# Antibody Fv mutations against a Sphingomonas ferredoxin family protein

Target, a ferredoxin family protein from Sphingomonas: MTDPNADQSAHRPIIDRNRCEGKAACVPACPWDALVVAPLPKVARQGLSLRGILKGYAHGWQQAVLVDPSACRGCRMCEAVCPEQAIYFLSDGGR

Starting Fv, numbered sequentially along each chain: VH: QVQLVQSGAEVKKPGASVKVSCKVSGYTSDERAIHWVRQAPGKGLEWMGGFYTYEDLPIYAQKFQGRVTMTEDTSTDTAYMELSSLRSEDTAVYYCATLGRREGPGRFLAPWGQGTLVTVSS VL: QSVVTQPPSVSAAPGQKVTISCSGSSSDFERQYVSWYQQLPGTAPKLLIYDNSNRESGIPDRFSGSKSGTSATLGITGLQTGDEADYYCGTKERGTGYVVFGGGTKLTVL

Predicted structure:
């Protein structure tokens, strides 16, 4: 478990909507309450790959959503605990 | 100083809809969240839902799912709550409030709007 | 959705101390942060206490908050007639985004 008071100079987490199944592992791991689990709005579903759409039907379109980015302290706990490896941080060459 | 100013009182008949506005002024951010809380006469506070601006994401209390729509016009910094299929038990004061935080991990509602009385009568 | 319980009323004389309790029914309450609100008659609620025990700016130090296990407490010392109001505790659930209020406590200053 990373230090919840980690330096905030790092990049924010990015959720890969095609991999995320809304299993909510990252949400209880975030000590700063920056994430919620919510169904992906229908308009946002249009950008999913075929795999993402199939996962959406399987898990009720639930996603981890970064709703309060400024609360994030960059501890990367959410990335470490994600069972689908759906969370990453922009660092060297990331998007 | 952030301030929330709501639209004026409304009188509605059962079956109608109401749309309450909440203008956010002062220093504010696209990472805010405006929540809606109502209070029936002589009753306690009842949370209805909130809208997270950064992700354009509404979260609704289960009781209101299907009847409530929360939106925001970021060009005017105005939040909206629309409640449809009104009944007499929807008579209440409707408040908007900002979901805030300080340095700690907790969340709270402040500041609050002044409230909007919606009366539903036949 | 979780339930948060408050006594419906409390009373005390001017100059005395009163406490108002706030109890959570879910196991998640122990990890939640409690805020307290004062609602004077005919007005919107006002934040008193956040993060269990921190006073909001401009709130007198005779208002205090604490939390232990499944219970949170608002304390008011040196009661004044102007403290007569309804008091609510509130929490935000992690993950769901839901806000939950207690049923409110009416404080009468006799």
């Amino acid at each position: 478990m990373t230090d919840p008071n980690a330096d905030q100079s790092a990049h924010r987490p990015i959720i890969d909507r095609n991999r995320c199944e809304g299993k909510a592992a990252c949400v209880p791991a975030c000590p700063w309450d920056a994430l919620v689990v919510a169904p992906l709005p229908k308009v946002a579903r249009q950008g999913l790959s075929l795999r993402g759409i199939l996962k959406g039907y399987a898990h009720g379109w639930q996603q981890a959503v970064l709703v309060d980015p400024s609360a994030c302290r960059g501890c990367r706990m959410c990335e470490a605990v994600c069972p689908e490896q759906a969370i990453y941080f922009l660092s060297d060459g990331g998007r | 100083q952030v301030q929330l100013v709501q639209s004026g009182a409304e009188v509605k008949k059962p079956g109608a809809s109401v749309k309450v506005s909440c203008k956010v002024s002062g220093y504010t951010s696209d990472e805010r969240a405006i929540h809606w809380v109502r209070q029936a006469p002589g009753k306690g506070l009842e949370w209805m839902g909130g809208f997270y601006t950064y992700e354009d994401l509404p979260i609704y209390a289960q009781k209101f799912q299907g009847r409530v729509t929360m939106t925001e016009d970021t060009s005017t910094d105005t939040a909206y709550m629309e409640l449809s299929s009104l009944r007499s038990e929807d008579t209440a004061v409707y408040y908007c409030a900002t979901l805030g935080r300080r340095e700690g991990p907790g969340r709270f509602l402040a500041p609050w709007g002044q409230g909007t009385l919606v009366t539903v009568s036949s | 959705q979780s339930v948060v319980t408050q006594p419906p009323s409390v009373s005390a004389a001017p100059g005395q101390k009163v406490t108002i309790s706030c109890s959570g029914s879910s196991s998640d309450f122990e990890r939640q942060y409690v805020s307290w609100y004062q609602q004077l008659p005919g007005t919107a609620p006002k934040l008193l206490i956040y993060d269990n025990s921190n006073r909001e700016s401009g709130i007198p130090d005779r208002f205090s908050g604490s939390k232990s296990g499944t219970s949170a407490t608002l304390g008011i010392t040196g009661l004044q007639t102007g403290d007569e109001a309804d008091y609510y505790c509130g929490t935000k659930e992690r993950g769901t985004g839901y806000v939950v209020f207690g049923g409110g406590t009416k404080l009468t200053v006799l």

All structures and effects on binding described here were computed, and none was measured.

## Round 1: heavy-chain R101M/P105N/R107T

Heavy-chain R101M/P105N/R107T was predicted to be neutral relative to the starting design. Both CDR-H3 arginines had formed salt bridges with target Asp68. Met101 merely rested against it, Thr107 made no stable contact, and Asn105 grazed target Trp32, where proline had packed. The pose shifted, bringing heavy-chain Asp30 into a salt bridge with target Arg12, which may have offset the losses. The starting Fv remained the working design.

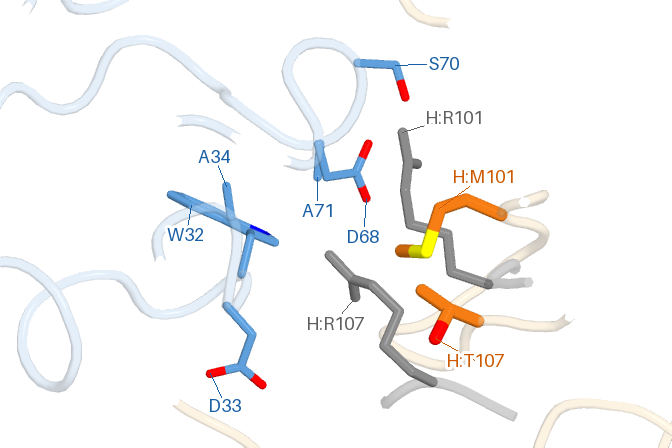
Heavy-chain R101M/R107T near target Asp33 and Asp68, with old side chains in gray, new ones in orange and target residues in blue. In every panel, a dashed line is a polar contact in that particular model; the text counts only contacts that most of the models share.

## Round 2: heavy-chain Y54K

Predicted affinity decreased with heavy-chain Y54K. The CDR-H2 tyrosine had packed against target Pro69, whereas lysine found no lasting partner. A flexible, charged chain was probably a poor substitute for an aromatic face against the proline ring. The mutation was dropped.

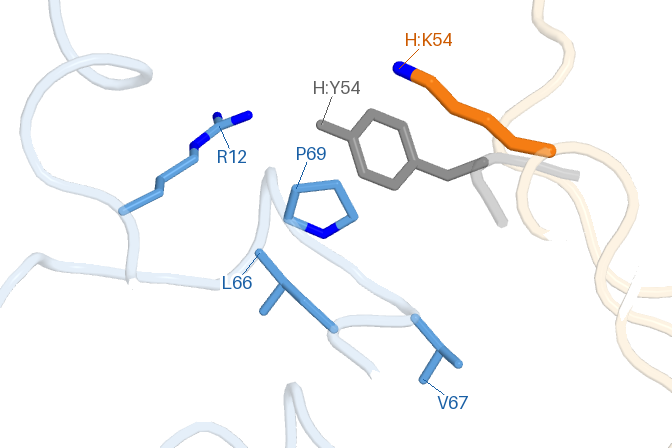
Heavy-chain Y54K with target Arg12 and Pro69.

## Round 3: heavy-chain R101G/E103T/P105D

Heavy-chain R101G/E103T/P105D left predicted affinity about the same. The three CDR-H3 positions gave up, respectively, a salt bridge to target Asp68, a backbone hydrogen bond to Arg73 and packing on Trp32. In a shifted pose, heavy-chain Tyr54 reached target Leu66, but the contacts did not fully explain why the losses were tolerated. The working design was unchanged.

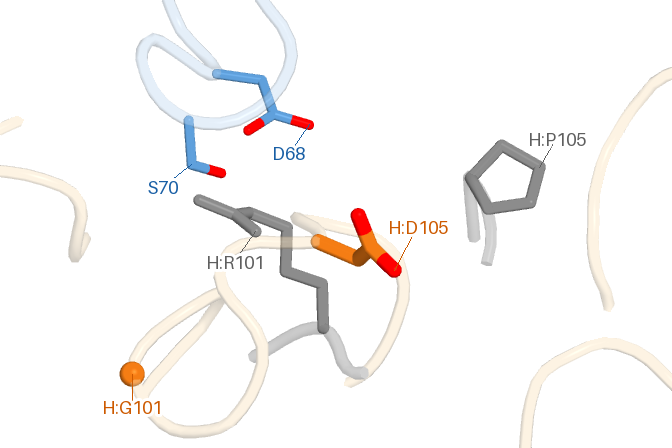
Heavy-chain R101G/P105D near target Asp68 and Ser70, with the old binder superimposed on the new pose.

## Round 4: heavy-chain R107H

The modelled interaction got weaker with heavy-chain R107H, which was not kept. Arginine had hydrogen-bonded to the backbone of target Trp32 and Asp33 while forming a salt bridge with Asp68. Histidine still packed on Asp33 but offered Asp68 only a hydrogen bond. Being shorter and mostly uncharged, it probably could not span this acidic patch, and unlike in round 1, no new salt bridge compensated.

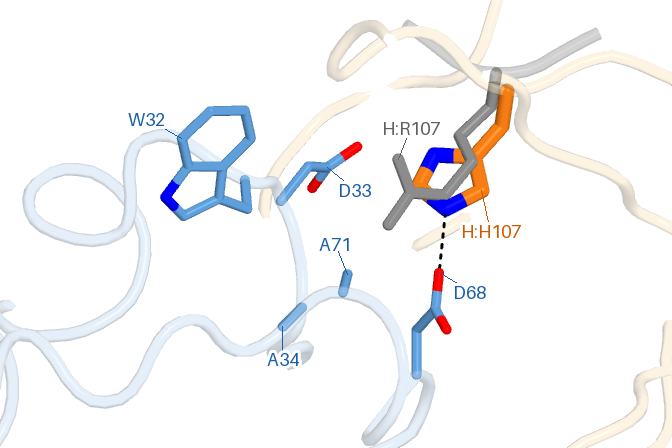
Heavy-chain R107H with target Trp32, Asp33 and Asp68.

## Round 5: heavy-chain Y54G/E55Q/R101L

Heavy-chain Y54G/E55Q/R101L was predicted to be deleterious and was discarded. It removed the ring on target Pro69 and the charges that had paired with target Arg17 and Asp68. The variant could not be placed reliably on the target, so its contacts were unknown, and no single mutation could be blamed.

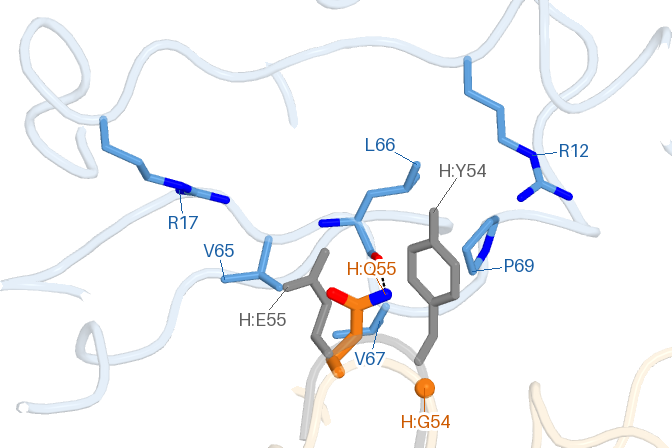
Heavy-chain Y54G/E55Q with target Arg17, Val65 and Pro69.

## Round 6: heavy-chain E55F/R107F and light-chain G97N

Combining heavy-chain E55F/R107F with light-chain G97N decreased predicted affinity sharply, and the binding geometry became uncertain. Phenylalanine could reproduce neither salt bridge, from Glu55 to target Arg17 or from Arg107 to target Asp68. Asparagine added bulk where the CDR-L3 glycine had skimmed target Val36. Any of these could have contributed, and none was retained.

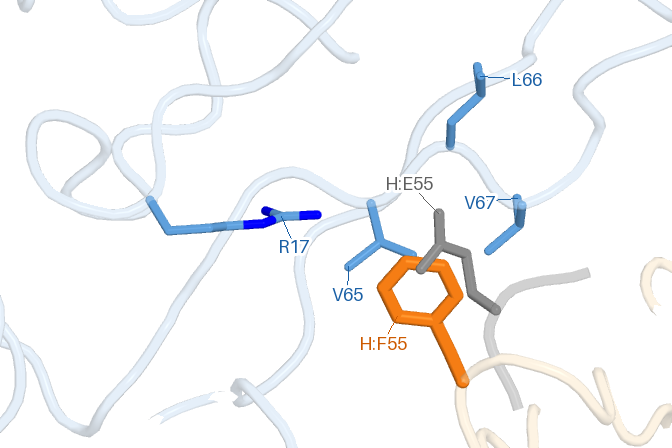
Heavy-chain E55F with target Arg17 and Val65.

## Round 7: heavy-chain Y54D/G104N/R107Q

Heavy-chain Y54D/G104N/R107Q was predicted to be strongly deleterious. Aspartate replaced the ring on target Pro69, asparagine replaced a glycine lying near target Trp32, and glutamine removed a charge facing target Asp68. No dependable model of the complex emerged to distinguish their effects, and the set was rejected.

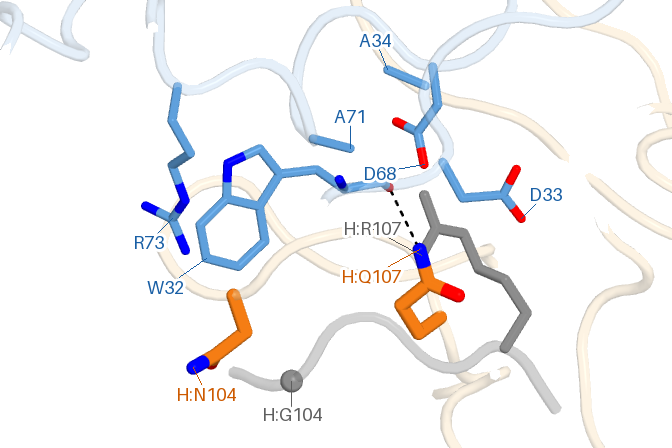
Heavy-chain G104N/R107Q with target Trp32, Asp33 and Asp68.

## Round 8: heavy-chain E55Y/E103T/P105M

With heavy-chain E55Y/E103T/P105M, the modelled interaction got much weaker and the placement of the Fv was unresolved. Positions 103 and 105, which had contacted target Arg73 and Trp32, had tolerated substitution in round 3. Loss of the Glu55 salt bridge to target Arg17 was therefore a plausible cause, although it was not isolated. The working design was still the starting Fv.

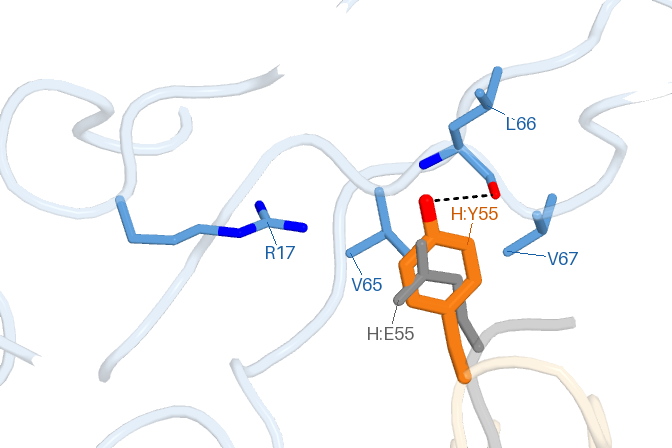
Heavy-chain E55Y with target Arg17, Val65 and Leu66.

## Round 9: heavy-chain Y54W

Predicted affinity increased with heavy-chain Y54W. Tryptophan kept the packing on target Pro69 and extended it to Gln8 and Arg12, suggesting that this site suited a broad aromatic surface.

The pose also shifted. Heavy-chain Glu55 gained packing and a backbone hydrogen bond at target Leu66, and heavy-chain Leu57 moved from target Ala38 to Leu40. Heavy-chain Glu31 lost a hydrogen bond to target Ser70 but escaped the like charge of Asp68. This variant became the working design.

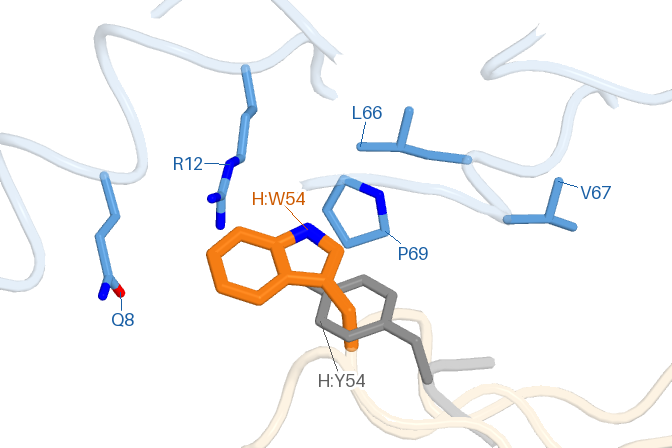
Heavy-chain Y54W with target Gln8, Arg12 and Pro69.

## Round 10: heavy-chain L57N/R101H and light-chain G97R

Heavy-chain L57N/R101H with light-chain G97R produced a large decrease in predicted affinity and was not adopted. Polar asparagine replaced a leucine lying against target Leu40 and Pro41, histidine replaced an arginine paired with target Asp68, and a long side chain was introduced near target Val36. Without a trustworthy pose, the loss could not be apportioned.

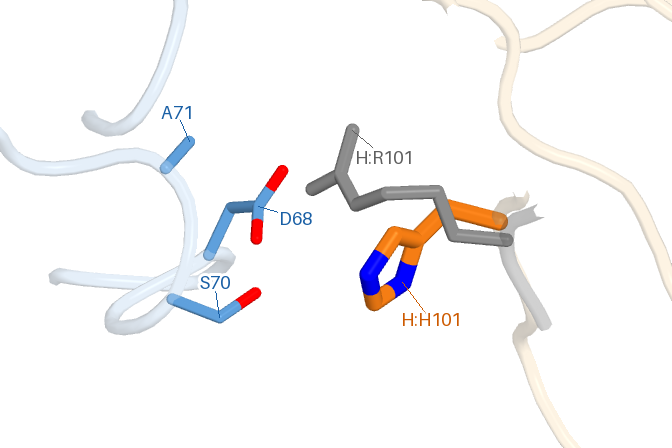
Heavy-chain R101H near target Asp68, Ser70 and Ala71, with the variant superimposed on the earlier design's pose.

## Round 11: light-chain G97R

Light-chain G97R alone was predicted to be strongly deleterious, and it too was discarded. Glycine had made only marginal contact with target Val36, yet the arginine variant could not be positioned with confidence. The site may have lacked room, or CDR-L3 may have needed glycine's backbone flexibility. This mutation could have accounted for the round 10 result by itself.

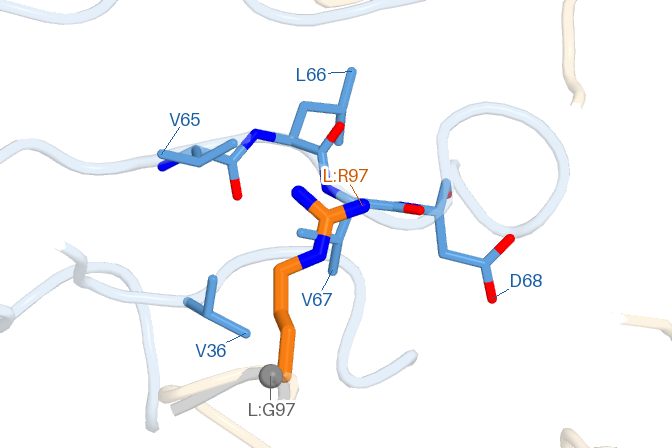
Light-chain G97R near target Val36 and Val67, with the variant overlaid on the earlier design's pose.

## Round 12: heavy-chain L57F/E103D and light-chain R94K

The modelled interaction got stronger with heavy-chain L57F/E103D and light-chain R94K. Where leucine had packed on target Leu40 and Pro41, Phe57 also reached Arg17, Ala38, Pro39, Gln63 and Val65. Position 103 made no persistent contact before or after, and Lys94 only brushed target Asp33, with which arginine had formed a salt bridge. Heavy-chain Arg107 lost its salt bridge to target Asp68, while heavy-chain Arg101 gained a hydrogen bond to the target Ser70 backbone.

Wider coverage of a largely nonpolar patch by Phe57 was the likeliest source of the gain, but it was not tested alone. All three mutations entered the working design.

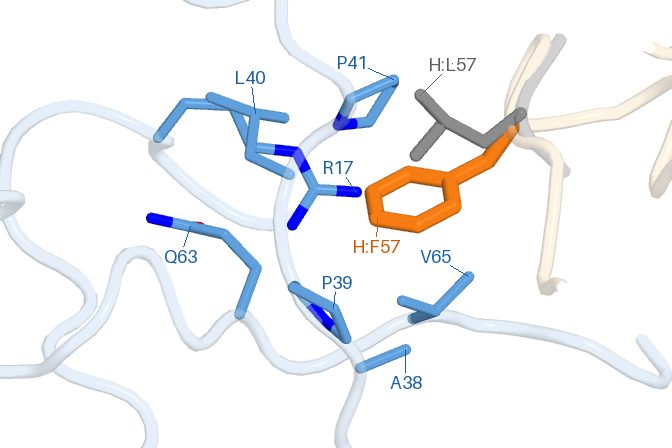
Heavy-chain L57F with target Arg17, Ala38, Leu40, Pro41 and Val65.

## Round 13: light-chain K92Y

Light-chain K92Y was predicted to be beneficial and was carried forward. In the working design, this CDR-L3 lysine no longer had its original salt bridge to target Asp33 and only grazed Val67. Tyrosine lightly touched both Val36 and Val67, too little to explain the gain directly.

The effect may have come through CDR-H3. Heavy-chain Arg107 regained hydrogen bonds to the backbone of target Trp32 and Asp33 and packed on Asp68, although heavy-chain Arg101 and Gly106 each lost a hydrogen bond.

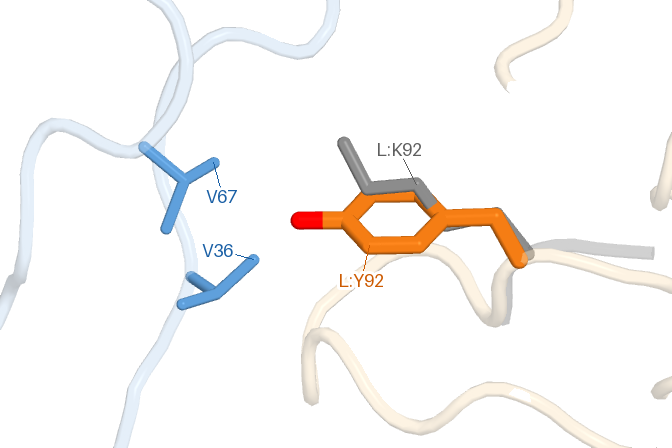
Light-chain K92Y with target Val36 and Val67.

## Round 14: heavy-chain R101Y

Predicted affinity decreased steeply with heavy-chain R101Y, which was rejected. Arginine had formed a salt bridge with target Asp68, hydrogen-bonded to Ser70 and packed on Ala71. Tyrosine only rested on Ser70, and heavy-chain Arg107 lost its backbone hydrogen bonds to target Trp32 and Asp33. Because Arg101 had been replaceable in the shifted poses of rounds 1 and 3, the penalty probably depended on this pose or on the ring disturbing the loop.

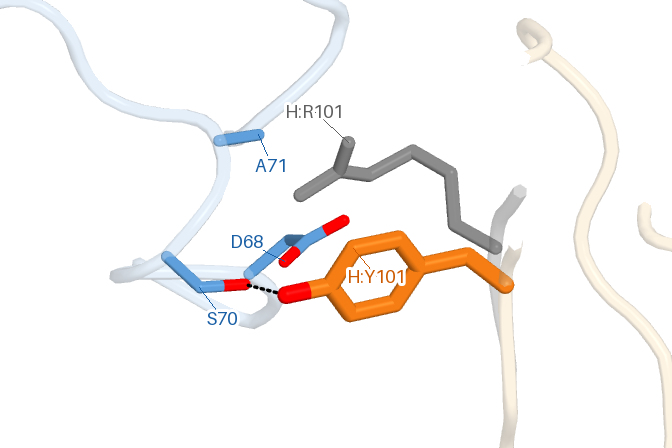
Heavy-chain R101Y with target Asp68, Ser70 and Ala71.

## Round 15: heavy-chain E55M

Heavy-chain E55M made the modelled interaction weaker. Methionine kept the packing on target Val65 and Leu66, reached Ile15 and hydrogen-bonded to Arg17 through its backbone. However, the salt bridge to Arg17 and the hydrogen bond to the Leu66 backbone disappeared, as did the contact between heavy-chain Phe57 and target Arg17. Extra nonpolar contact apparently could not replace the carboxylate, and Glu55 was retained.

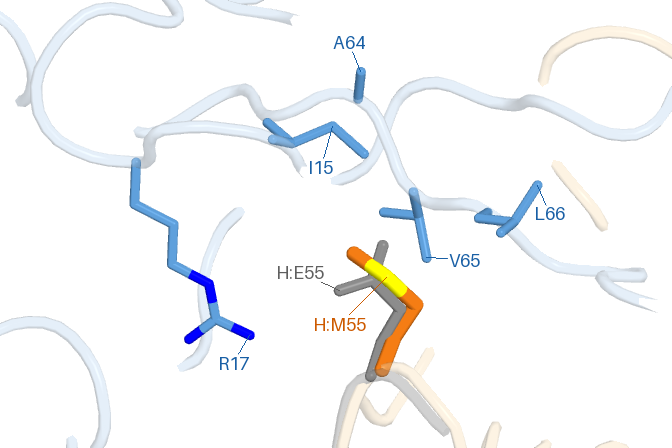
Heavy-chain E55M with target Ile15, Arg17, Val65 and Leu66.

## Round 16: heavy-chain D30Q

Heavy-chain D30Q was predicted to be neutral. Neither side chain at this CDR-H1 position held a stable contact with the target, consistent with a peripheral role in this pose. Heavy-chain Arg107 gained packing on target Asp33 without evident benefit, and the working design stayed as it was.

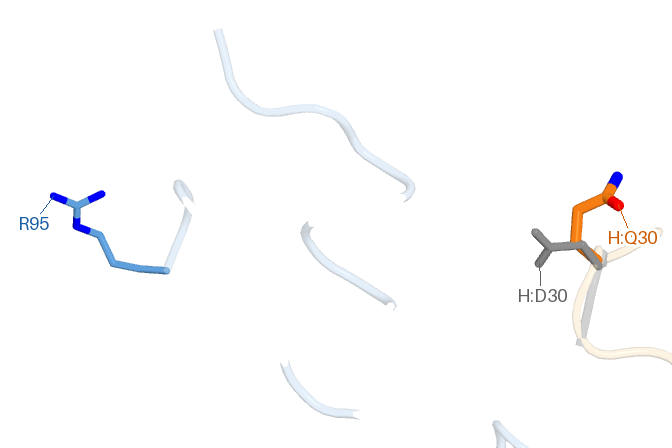
Heavy-chain D30Q with target Arg95.

## Resulting design and interface preferences

The best design combined heavy-chain Y54W/L57F/E103D with light-chain K92Y/R94K. Its predicted affinity was much higher than that of the starting Fv, and its interface was modelled with confidence.

Final Fv sequence: VH: QVQLVQSGAEVKKPGASVKVSCKVSGYTSDERAIHWVRQAPGKGLEWMGGFYTWEDFPIYAQKFQGRVTMTEDTSTDTAYMELSSLRSEDTAVYYCATLGRRDGPGRFLAPWGQGTLVTVSS VL: QSVVTQPPSVSAAPGQKVTISCSGSSSDFERQYVSWYQQLPGTAPKLLIYDNSNRESGIPDRFSGSKSGTSATLGITGLQTGDEADYYCGTYEKGTGYVVFGGGTKLTVL

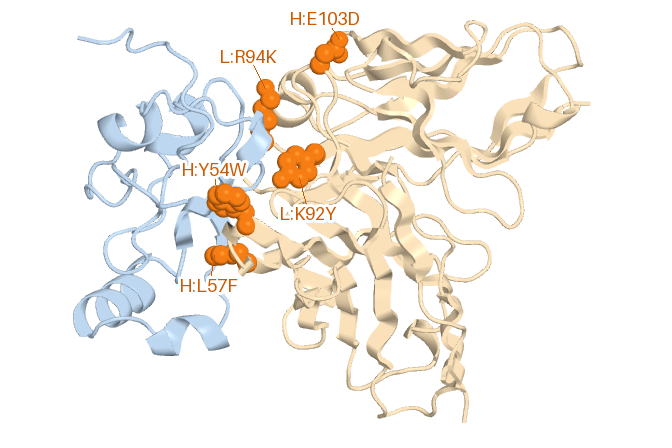
The final complex, with the target in pale blue, the binder in pale orange and side chains that differ from the start as orange spheres.

The predictions favored an acidic residue flanked by large aromatics in CDR-H2. Heavy-chain Trp54 covered target Arg12 and Pro69, Glu55 paired with target Arg17, and Phe57 spread across target Ala38 to Pro41 and Val65. Nearby, heavy-chain Tyr52 packed on target Val67, and heavy-chain Glu31 formed a salt bridge with target Arg12.

The acidic part of the target was matched by basic side chains. Heavy-chain Arg101 and Arg107 both formed salt bridges with target Asp68, with Arg107 also engaging the backbone of Trp32 and Asp33, and light-chain Lys94 paired with Asp33 in the final model. Beside the target strand carrying Val36, the predictions favored light-chain Tyr92 and Gly97, while light-chain Gly95 made a backbone hydrogen bond with target Val37.

The predictions argued against losing the aromatic ring at heavy-chain position 54 or the carboxylate at 55, against tyrosine at 101 or histidine at 107, and against a long side chain such as arginine at light-chain position 97. Heavy-chain positions 30, 103 and 105 appeared more permissive.